Q: What is the target, and where does the binder sit?

A: The target is a RidA family protein from a Gammaproteobacteria bacterium. A 72-residue minibinder lies across its surface loops and the edge of a helix. All structures and binding effects here are computed estimates that await experimental confirmation.

Q: The target sequence is: MSGIFMLKGRGASRLLAAVALAVTAGPASGDPPASPERSYIEHRSPPGNPALPFNDAVRSGDMLYVAGHLGIDPKTGSVPSDPEAEARLLMGAVQRTLERAGFTMDDFVSVTVYCTDLGLYDTFNKIYAGYFHGPHPARAFIGVGELLRGARFEVQGVAQKTARH

The starting binder is: NELEEKFAKYLSKEQFSDMEEYVLEMIEEGEDEDDVEYIINEFIYVANGGDYDAILAEDVEEAYEYFKKLQQ

Here is the predicted structure of the unmutated complex.
Amino acid sequence: MSGIFMLKGRGASRLLAAVALAVTAGPASGDPPASPERSYIEHRSPPGNPALPFNDAVRSGDMLYVAGHLGIDPKTGSVPSDPEAEARLLMGAVQRTLERAGFTMDDFVSVTVYCTDLGLYDTFNKIYAGYFHGPHPARAFIGVGELLRGARFEVQGVAQKTARH
Amino acid sequence: NELEEKFAKYLSKEQFSDMEEYVLEMIEEGEDEDDVEYIINEFIYVANGGDYDAILAEDVEEAYEYFKKLQQ
């Protein structure tokens, strides 16, 4: 695009301000740093639904804030009876949310796992560990009374984009 | 088409067309099968007043396979 923007004079040759204009044009003061750009990984839903009051993730600059995800069987809309199947669905959903944002699982810096039965700790870890190939993120694993949809696990976290993807 | 006729128990012609357009875009973008099937399920769920028990899992899977073939 030819980007030369010129003020088109209308032939008014009253350039009286020549003196005051040129001398006092001191250096422009620096603008404040722009706020980090934000983008949103929307929770996909059919058109015409009321928007849910959350996104699957929010990116602010190099940081990605990942909403709580559940391990829902997409064919049934239900949590699987097998906890390992639930954990795989959950971690797969989290991974795909990161990928839509241009991140990888190894970009996680902090993860929180909510679980309705702490006896499932080793079961969950077995599946969870397979989703990371570099250092693991910081993590809390927290017992809760119940989760939506009768889920056993919910995961949320924060990721930071690395220079290499 | 054959899928549309099968889905007439779930969706109007317009709703099916909306779902088809949305799903084909997701597949073209390389979205994973689980995410696509989730959306198919949600189209039916919303159209039918929010009853997951009325949705046959095999129909959701069949719809995904049909749309996947259209992109090949």
């Amino acid at each position: 695009m030819s980007g030369i923007f010129m003020l088109k004079g209308r032939g008014a040759s009253r350039l009286l301000a020549a003196v005051a204009l040129a001398v006092t044009a001191g250096p422009a003061s620096g603008d404040p740093p722009a706020s980090p750009e934000r983008s949103y990984i929307e929770h996909r839903s059919p058109p015409g639904n009321p928007a849910l009051p959350f996104n699957d993730a929010v990116r602010s600059g190099d940081m990605l804030y990942v909403a709580g995800h559940l391990g829902i069987d997409p064919k049934t809309g239900s949590v699987p009876s097998d906890p390992e199947a639930e954990a795989r669905l959950l971690m797969g959903a989290v991974q795909r949310t990161l990928e839509r944002a241009g991140f990888t699982m190894d970009d996680f810096v902090s993860v929180t796992v909510y679980c309705t039965d702490l006896g499932l700790y080793d079961t969950f870890n077995k599946i969870y560990a397979g989703y990371f190939h570099g250092p693991h993120p910081a993590r809390a694993f927290i017992g809760v009374g119940e989760l939506l949809r009768g889920a056993r696990f919910e995961v949320q976290g924060v990721a930071q984009k690395t220079a290499r993807h | 088409n054959e899928l549309e006729e099968k889905f007439a128990k779930y969706l109007s012609k317009e709703q099916f067309s909306d779902m088809e357009e949305y799903v084909l875009e997701m597949i073209e973008e390389g979205e994973d099968e689980d995410d696509v099937e989730y959306i198919i399920n949600e189209f039916i769920y919303v159209a039918n007043g929010g009853d997951y028990d009325a949705i046959l899992a095999e129909d959701v899977e069949e719809a995904y396979e049909y749309f996947k073939k259209l992109q090949q």

Trial 1 makes the binder substitutions p.Asp34Leu, p.Ala57Trp and p.Glu61Gln. The first position touches target Pro74, the others target Lys75. Is binding better afterward, or not?

A: Not. It's predicted to be worse, so the starting design remains the parent, meaning the best so far. No reliable pose emerges to show which substitution is responsible.

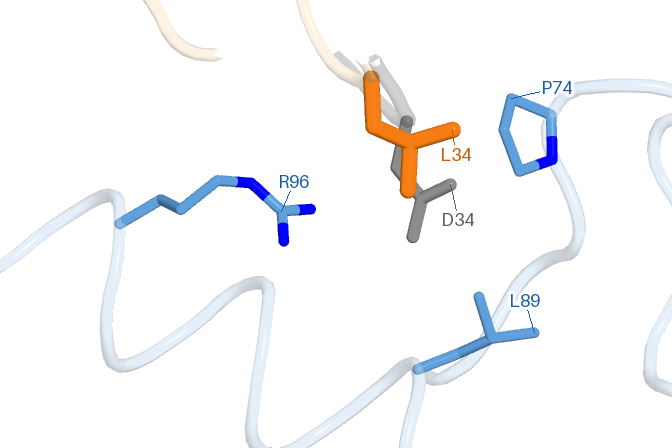
Binder substitution p.Asp34Leu, with the old side chain gray, the new one orange, and target Pro74, Leu89 and Arg96 blue. Here and below, any dashes link polar atoms that lie close in one sampled model; the text counts only contacts that most of the models share.

Q: In trial 2, p.Val46Gly removes a side chain resting on target Asn49. Can I order it without worrying about losing binding?

A: Yes, binding is predicted to improve, and this becomes the parent. Glycine only grazes Asn49, but hydrogen bonds appear from the binder's Glu42 backbone to target Asn49, and from binder Tyr52 to target Arg149. Removing bulk may let the neighbors settle closer.

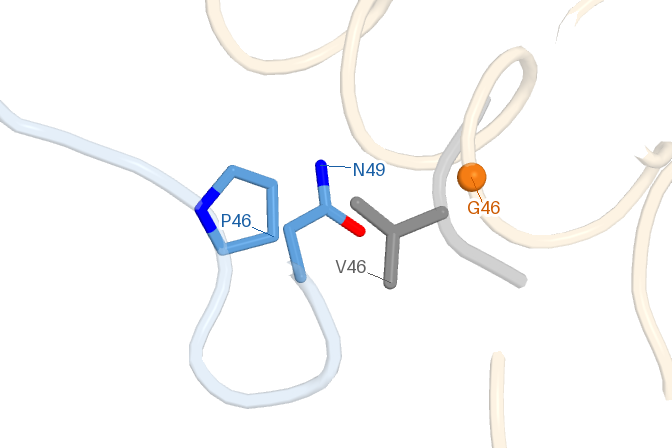
Substitution p.Val46Gly beside target Pro46 and Asn49.

Q: Trial 3 combines p.Glu37Leu, p.Tyr38Glu and p.Tyr52Lys. Binder Glu37 touches target Pro74 and salt-bridges Lys75, binder Tyr38 packs against and hydrogen-bonds target His43, and binder Tyr52 touches target Gly77 and hydrogen-bonds Arg149. Could these give a tighter hold?

A: Yes, a tighter predicted hold, and all three carry forward. The leucine lies against target Pro74 and Lys75, and the glutamate keeps a hydrogen bond to His43. The lysine sits near the like-charged Arg149, and the backbone bond to Asn49 disappears. Leucine may suit the proline ring and the hydrocarbon stem of Lys75, but no substitution can be credited alone.

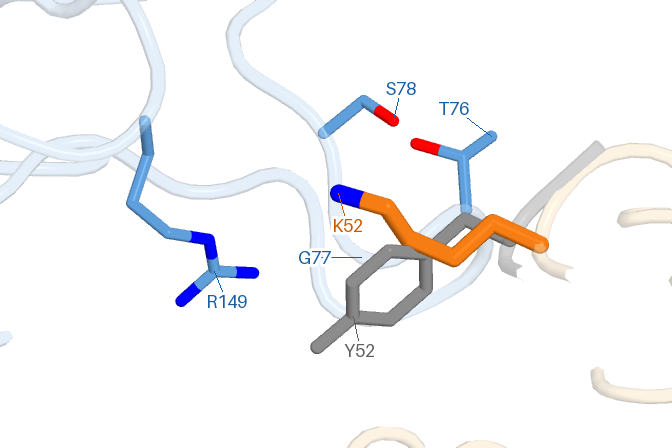
Substitution p.Tyr52Lys with target Thr76, Gly77, Ser78 and Arg149.

Q: Trial 4 brings p.Asp35Trp, p.Ile39His and p.Phe43Asp. The old aspartate salt-bridges target Arg96, the isoleucine touches target Arg44 and Ser45, and the phenylalanine covers target Pro46 and Pro47. Give me a call: keep, cut, or indifferent?

A: Cut; predicted binding worsens greatly. There is no dependable pose to inspect, though giving up a salt bridge and two hydrophobic side chains together is a plausible cause.

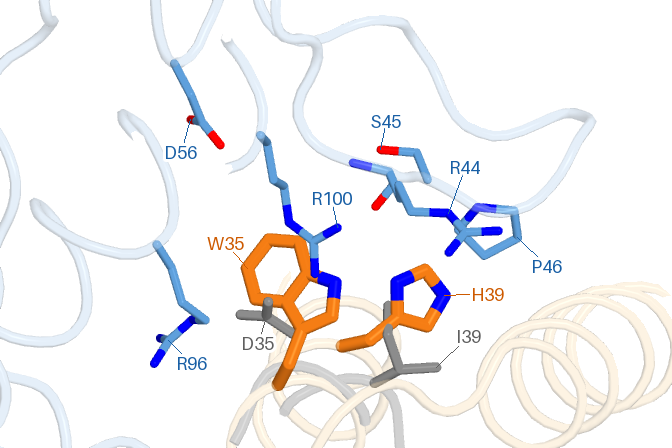
Substitutions p.Ile39His and p.Asp35Trp with target Arg44, Ser45, Pro46, Arg96 and Arg100.

Q: Trial 5 is p.Ala57Tyr, where the alanine touches target Lys75. Is binding better, or not?

A: Not. It's computed to be worse. Tyrosine still meets Lys75, but binder Val60 loses its contact with that lysine, suggesting that the large ring crowds out a neighbor.

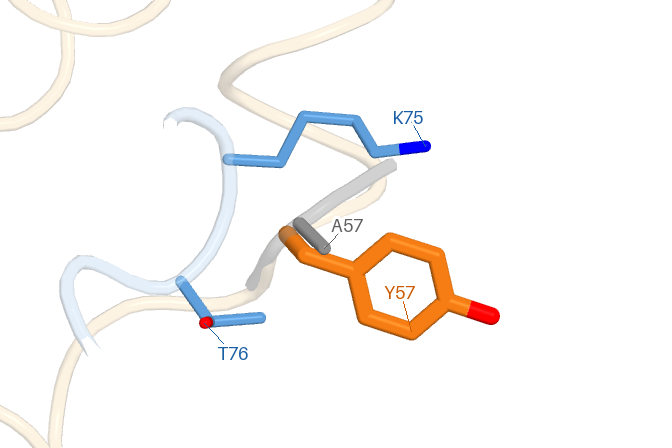
Substitution p.Ala57Tyr beside target Lys75 and Thr76.

Q: Trial 6 combines p.Tyr22Phe, p.Ala57Glu and p.Glu61Asp. The tyrosine touches target Pro47 and hydrogen-bonds the target's Ser45 backbone; the other two positions touch target Lys75. Can I order this without risking binding?

A: No, binding is expected to drop. The phenylalanine touches target Arg44 and Pro47 without the hydrogen bond, and binder Asp61 salt-bridges Lys75. Binder Glu57 meets target Lys75 and Thr76 but also approaches target Asp73, and that repulsion may outweigh the gains.

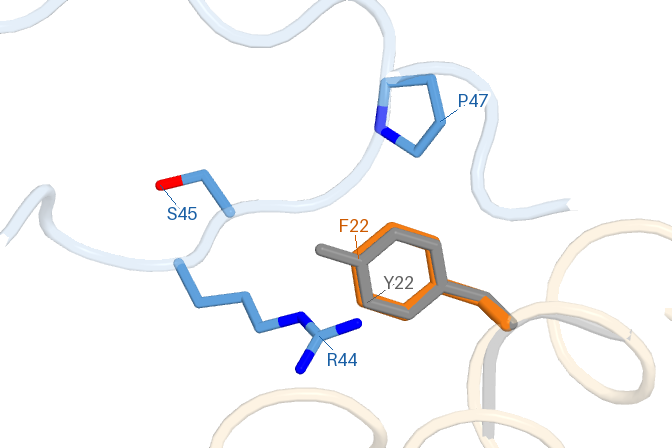
Substitution p.Tyr22Phe near target Arg44, Ser45 and Pro47, with the old binder laid onto the new pose.

Q: Trial 7 makes p.Asp35Lys, p.Ile39Asp and p.Ala57Trp. On the target, the first position pairs with Arg96, the second touches Arg44 and Ser45, and the third Lys75. Could the hold tighten?

A: No, the predicted hold is far looser, with no trustworthy pose. A lysine facing arginine and a charge replacing hydrophobic packing could both hurt, but their effects cannot be separated from the tryptophan's.

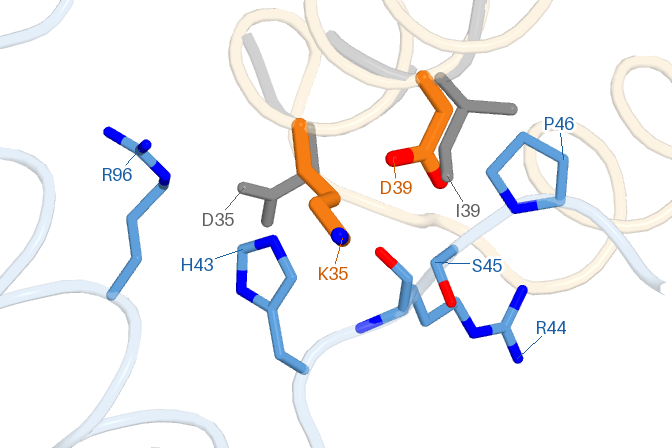
Substitutions p.Ile39Asp and p.Asp35Lys laid onto the parent's pose, near target Arg44, Ser45 and Arg96.

Q: In trial 8, p.Asn41Phe replaces a residue that hydrogen-bonds the backbone of target Lys75. Keep, cut, or indifferent?

A: Keep; modelled binding improves, making this the parent. The ring spreads over target Lys75, Thr76 and Gly77, while binder Lys52 gains a hydrogen bond to target Ser78 and no longer sits close to target Arg149. Covering this loop seems worth more than one exposed hydrogen bond, for which water competes.

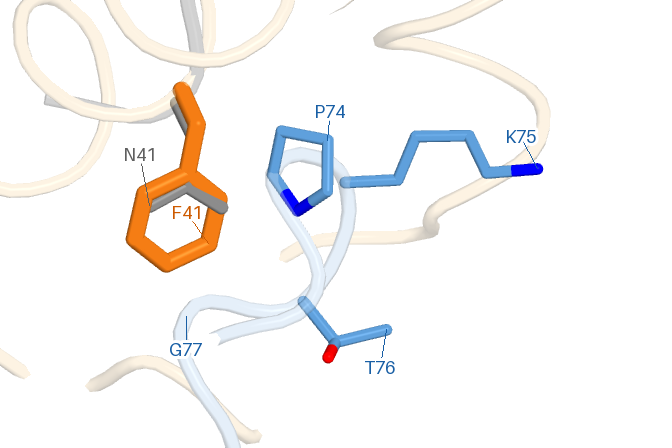
Substitution p.Asn41Phe with target Pro74, Lys75, Thr76 and Gly77.

Q: Trial 9 is p.Asp18Glu, at a position with no lasting target contact. Is binding better, or not?

A: Not better; it's predicted to be about unchanged. Glutamate finds no steady partner either, so the extra length probably matters little.

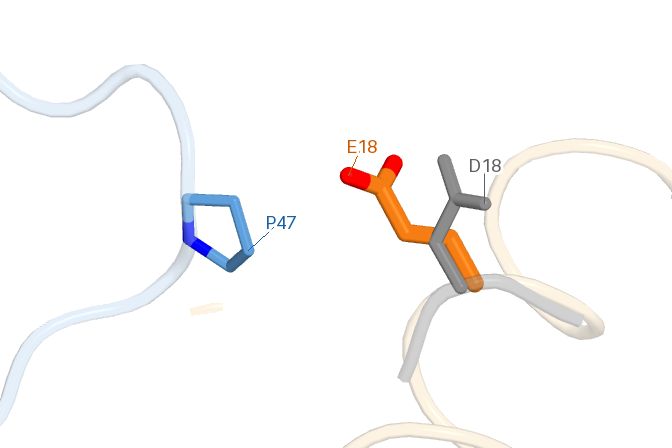
Substitution p.Asp18Glu shown with target Pro47.

Q: Trial 10 is p.Glu42Leu, where the glutamate leans on target Pro46. Can I order it without losing binding?

A: Yes, predicted binding holds steady, though the parent stays. Leucine also meets Pro46, while binder Phe43 loses touch with target Pro47. The charge here appears dispensable.

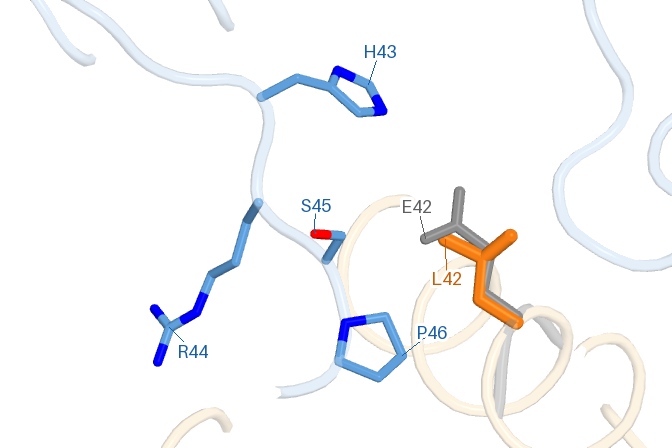
Substitution p.Glu42Leu beside target His43, Arg44, Ser45 and Pro46.

Q: In trial 11, p.Asp34Phe replaces a residue that touches target Pro74 and salt-bridges target Arg96. Could that give a tighter hold?

A: No, the computed hold stays similar. The ring reaches target Pro74, Leu89 and Arg96, but the salt bridge goes, as does binder Asp35's packing against Arg96. Gains and losses may cancel, and the parent is retained.

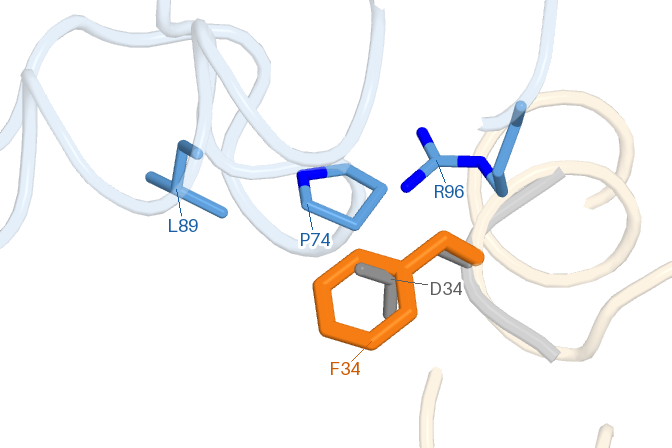
Substitution p.Asp34Phe with target Pro74, Leu89 and Arg96.

Q: Trial 12 is p.Lys52Asn. The lysine hydrogen-bonds the target's Ser78 and Gly77 backbone. What's your call: keep, cut, or indifferent?

A: Cut; predicted binding worsens. Asparagine bonds to the backbone of target Thr76 and Gly77 but misses Ser78, perhaps because it is too short.

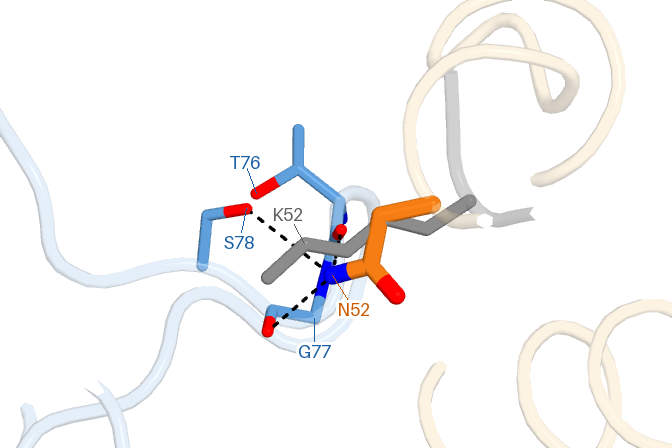
Substitution p.Lys52Asn beside target Thr76, Gly77 and Ser78.

Q: Trial 13 joins p.Met26Leu, p.Ile27Leu and p.Phe43Tyr. The methionine touches target Arg44, the isoleucine has no regular target partner, and the phenylalanine covers target Pro46 and Pro47. Is binding better, or not?

A: Not better; the prediction is much the same, so none is adopted. Binder Leu26 keeps the Arg44 contact, Leu27 stays off the target, and Tyr43 retains only Pro46. Binder Tyr22 also loses its backbone bond to target Ser45. These conservative swaps apparently preserve enough packing.

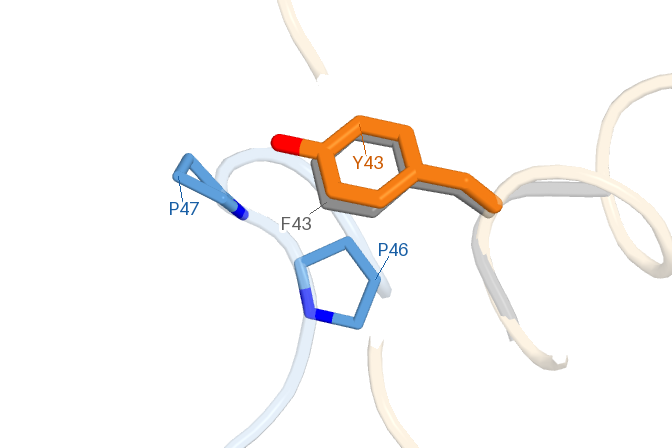
Substitution p.Phe43Tyr with target Pro46 and Pro47.

Q: Trial 14, p.Lys52Tyr, restores the starting residue in place of the lysine bonded to target Gly77 and Ser78. Can I order it without worry?

A: No, binding is predicted to drop. Tyrosine only brushes target Thr76, Gly77 and Ser78. As with asparagine, the Ser78 bond is missing, which suggests that lysine's flexible reach matters in this parent.

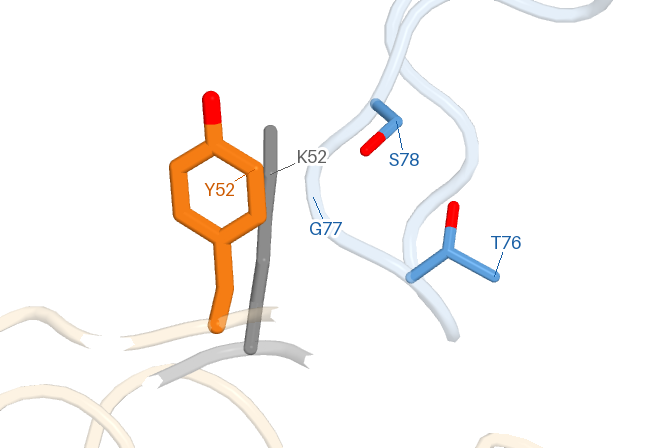
Substitution p.Lys52Tyr near target Thr76, Gly77 and Ser78.

Q: Trial 15 is p.Ile39Ser, where the isoleucine rests against target Arg44 and Ser45. Could it tighten the hold?

A: No, the modelled hold is looser. Serine scarcely reaches target Arg44 and Pro46, and binder Phe43 loses target Pro47. A small polar side chain probably leaves this spot underfilled.

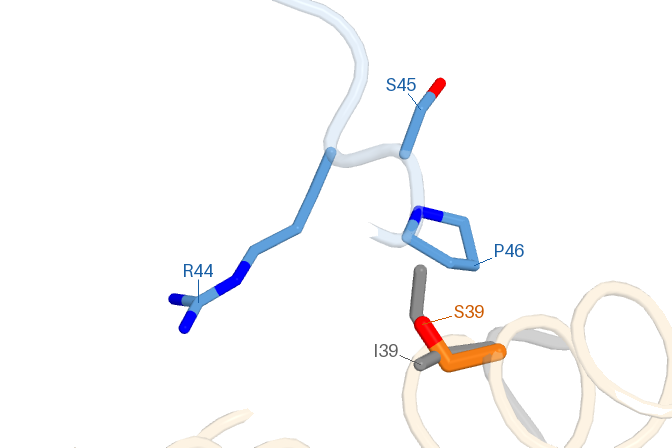
Substitution p.Ile39Ser beside target Arg44, Ser45 and Pro46.

Q: Trial 16, p.Ile39Gln, puts a longer residue at that same contact with target Arg44 and Ser45. Keep, cut, or indifferent?

A: Cut; computed binding worsens. Glutamine touches Arg44 and hydrogen-bonds its backbone, but the pose shifts. Binder Asp34 and Asp35 lose salt bridges to target Arg96 and Arg100 respectively, and binder Glu38 loses its bond to target His43. Isoleucine's hydrophobic bulk may help seat the whole helix.

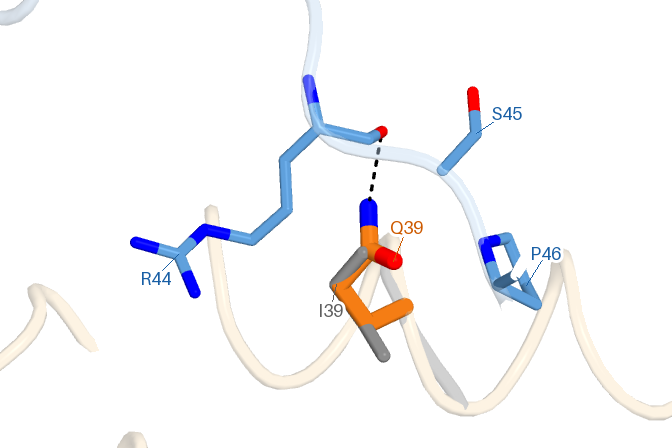
Substitution p.Ile39Gln near target Arg44, Ser45 and Pro46, with the old binder laid onto the new pose.

Q: In trial 17, p.Glu38Trp replaces the hydrogen-bond partner of target His43. Is binding better, or not?

A: Not. It's predicted to be worse. Tryptophan lies against target Ile72, Pro74 and Gly77, but the His43 bond goes, along with binder Glu61's salt bridge to target Lys75. The added packing seemingly cannot repay those polar losses.

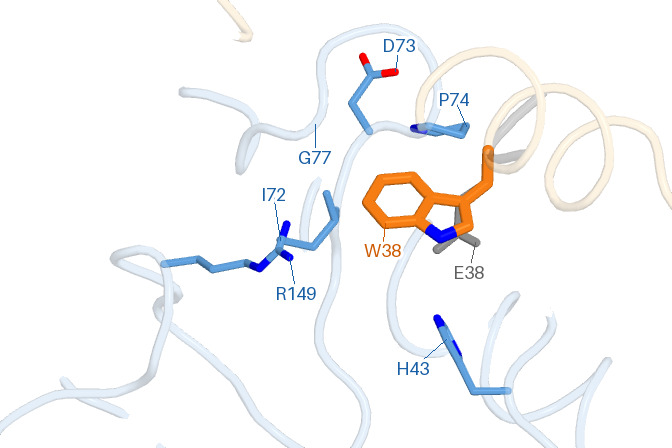
Substitution p.Glu38Trp with target His43, Ile72, Pro74 and Gly77.

Q: Trial 18 is p.Phe43Tyr alone, at the ring covering target Pro46 and Pro47. Can I order it without losing binding?

A: Yes, binding is expected to hold steady, and the parent stands. Tyrosine keeps only Pro46, binder Tyr22 loses its bond to target Ser45, and binder Glu61 its bridge to target Lys75. The contacts don't explain why this costs so little.

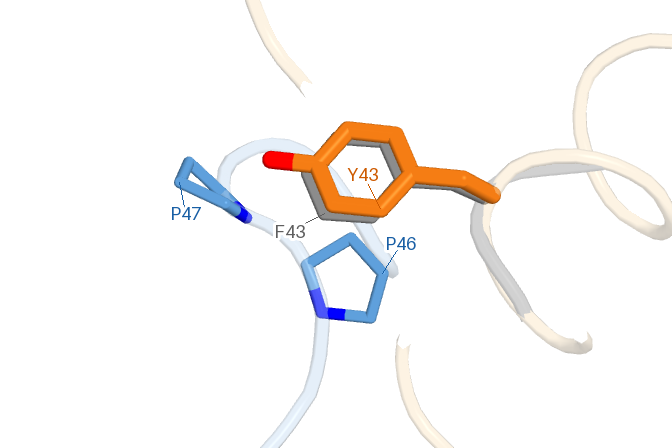
Substitution p.Phe43Tyr beside target Pro46 and Pro47.

Q: Trial 19 is p.Tyr22Phe alone. The tyrosine touches target Arg44 and Pro47 and hydrogen-bonds the target's Ser45 backbone. Could the hold get tighter?

A: No, the predicted hold stays similar, leaving the parent in place. Phenylalanine keeps both packing contacts, so the hydroxyl seems optional. That points toward the other two substitutions in trial 6, although the parent differs.

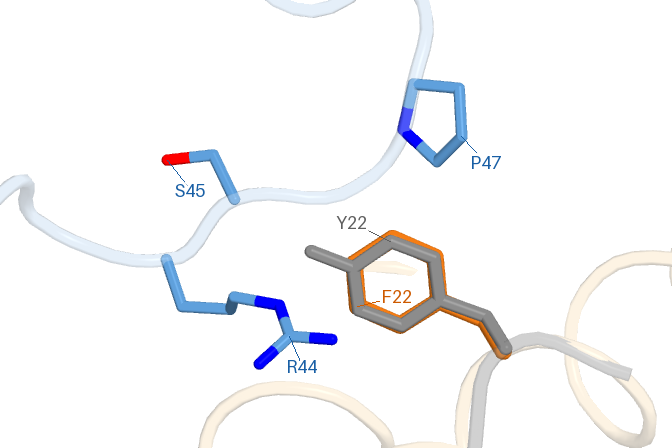
Substitution p.Tyr22Phe with target Arg44, Ser45 and Pro47.

Q: Which design comes out best overall?

A: The one from trial 8, carrying p.Glu37Leu, p.Tyr38Glu, p.Asn41Phe, p.Val46Gly and p.Tyr52Lys. It is predicted to bind far better than the start, with a confidently modelled interface. Its sequence is: NELEEKFAKYLSKEQFSDMEEYVLEMIEEGEDEDDVLEIIFEFIYGANGGDKDAILAEDVEEAYEYFKKLQQ

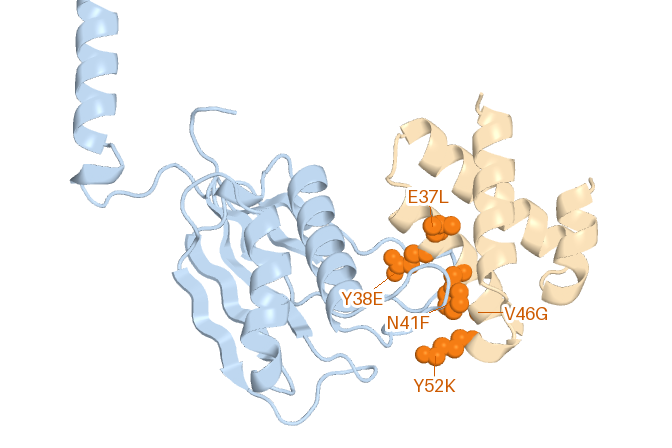
The whole final complex, with the target pale blue, the binder pale orange, and side chains that differ from the start as orange spheres.

Q: So what does this target want from a binder?

A: The predictions favor hydrophobic packing from the binder's third helix onto two target loops. Binder Ile39 and an aromatic ring at 43 cover the target's Arg44 to Pro47 stretch, helped by another ring at 22. Binder Leu37 and Phe41 cover the target's Pro74 to Gly77 stretch. Phenylalanine at 41 and glycine at 46 are the two gains seen in isolation.

Around that packing, they favor binder Glu38 as a hydrogen-bond partner for target His43, and a long, flexible Lys52 reaching target Ser78. Acidic residues face the target's positive charges: binder Asp32, Asp34 and Asp35 at Arg96, binder Glu29 at Arg44, and binder Glu61 at Lys75. Most of those pairs are not tested singly, and Asp34 can give way to phenylalanine at little predicted cost.

The predictions disfavor polar residues at binder position 39, tryptophan at 38, asparagine or tyrosine at 52, and bulk at 57. Less certainly, they argue against an acid at 57 or removing the one at 35. A new contact is best weighed against whatever it displaces elsewhere.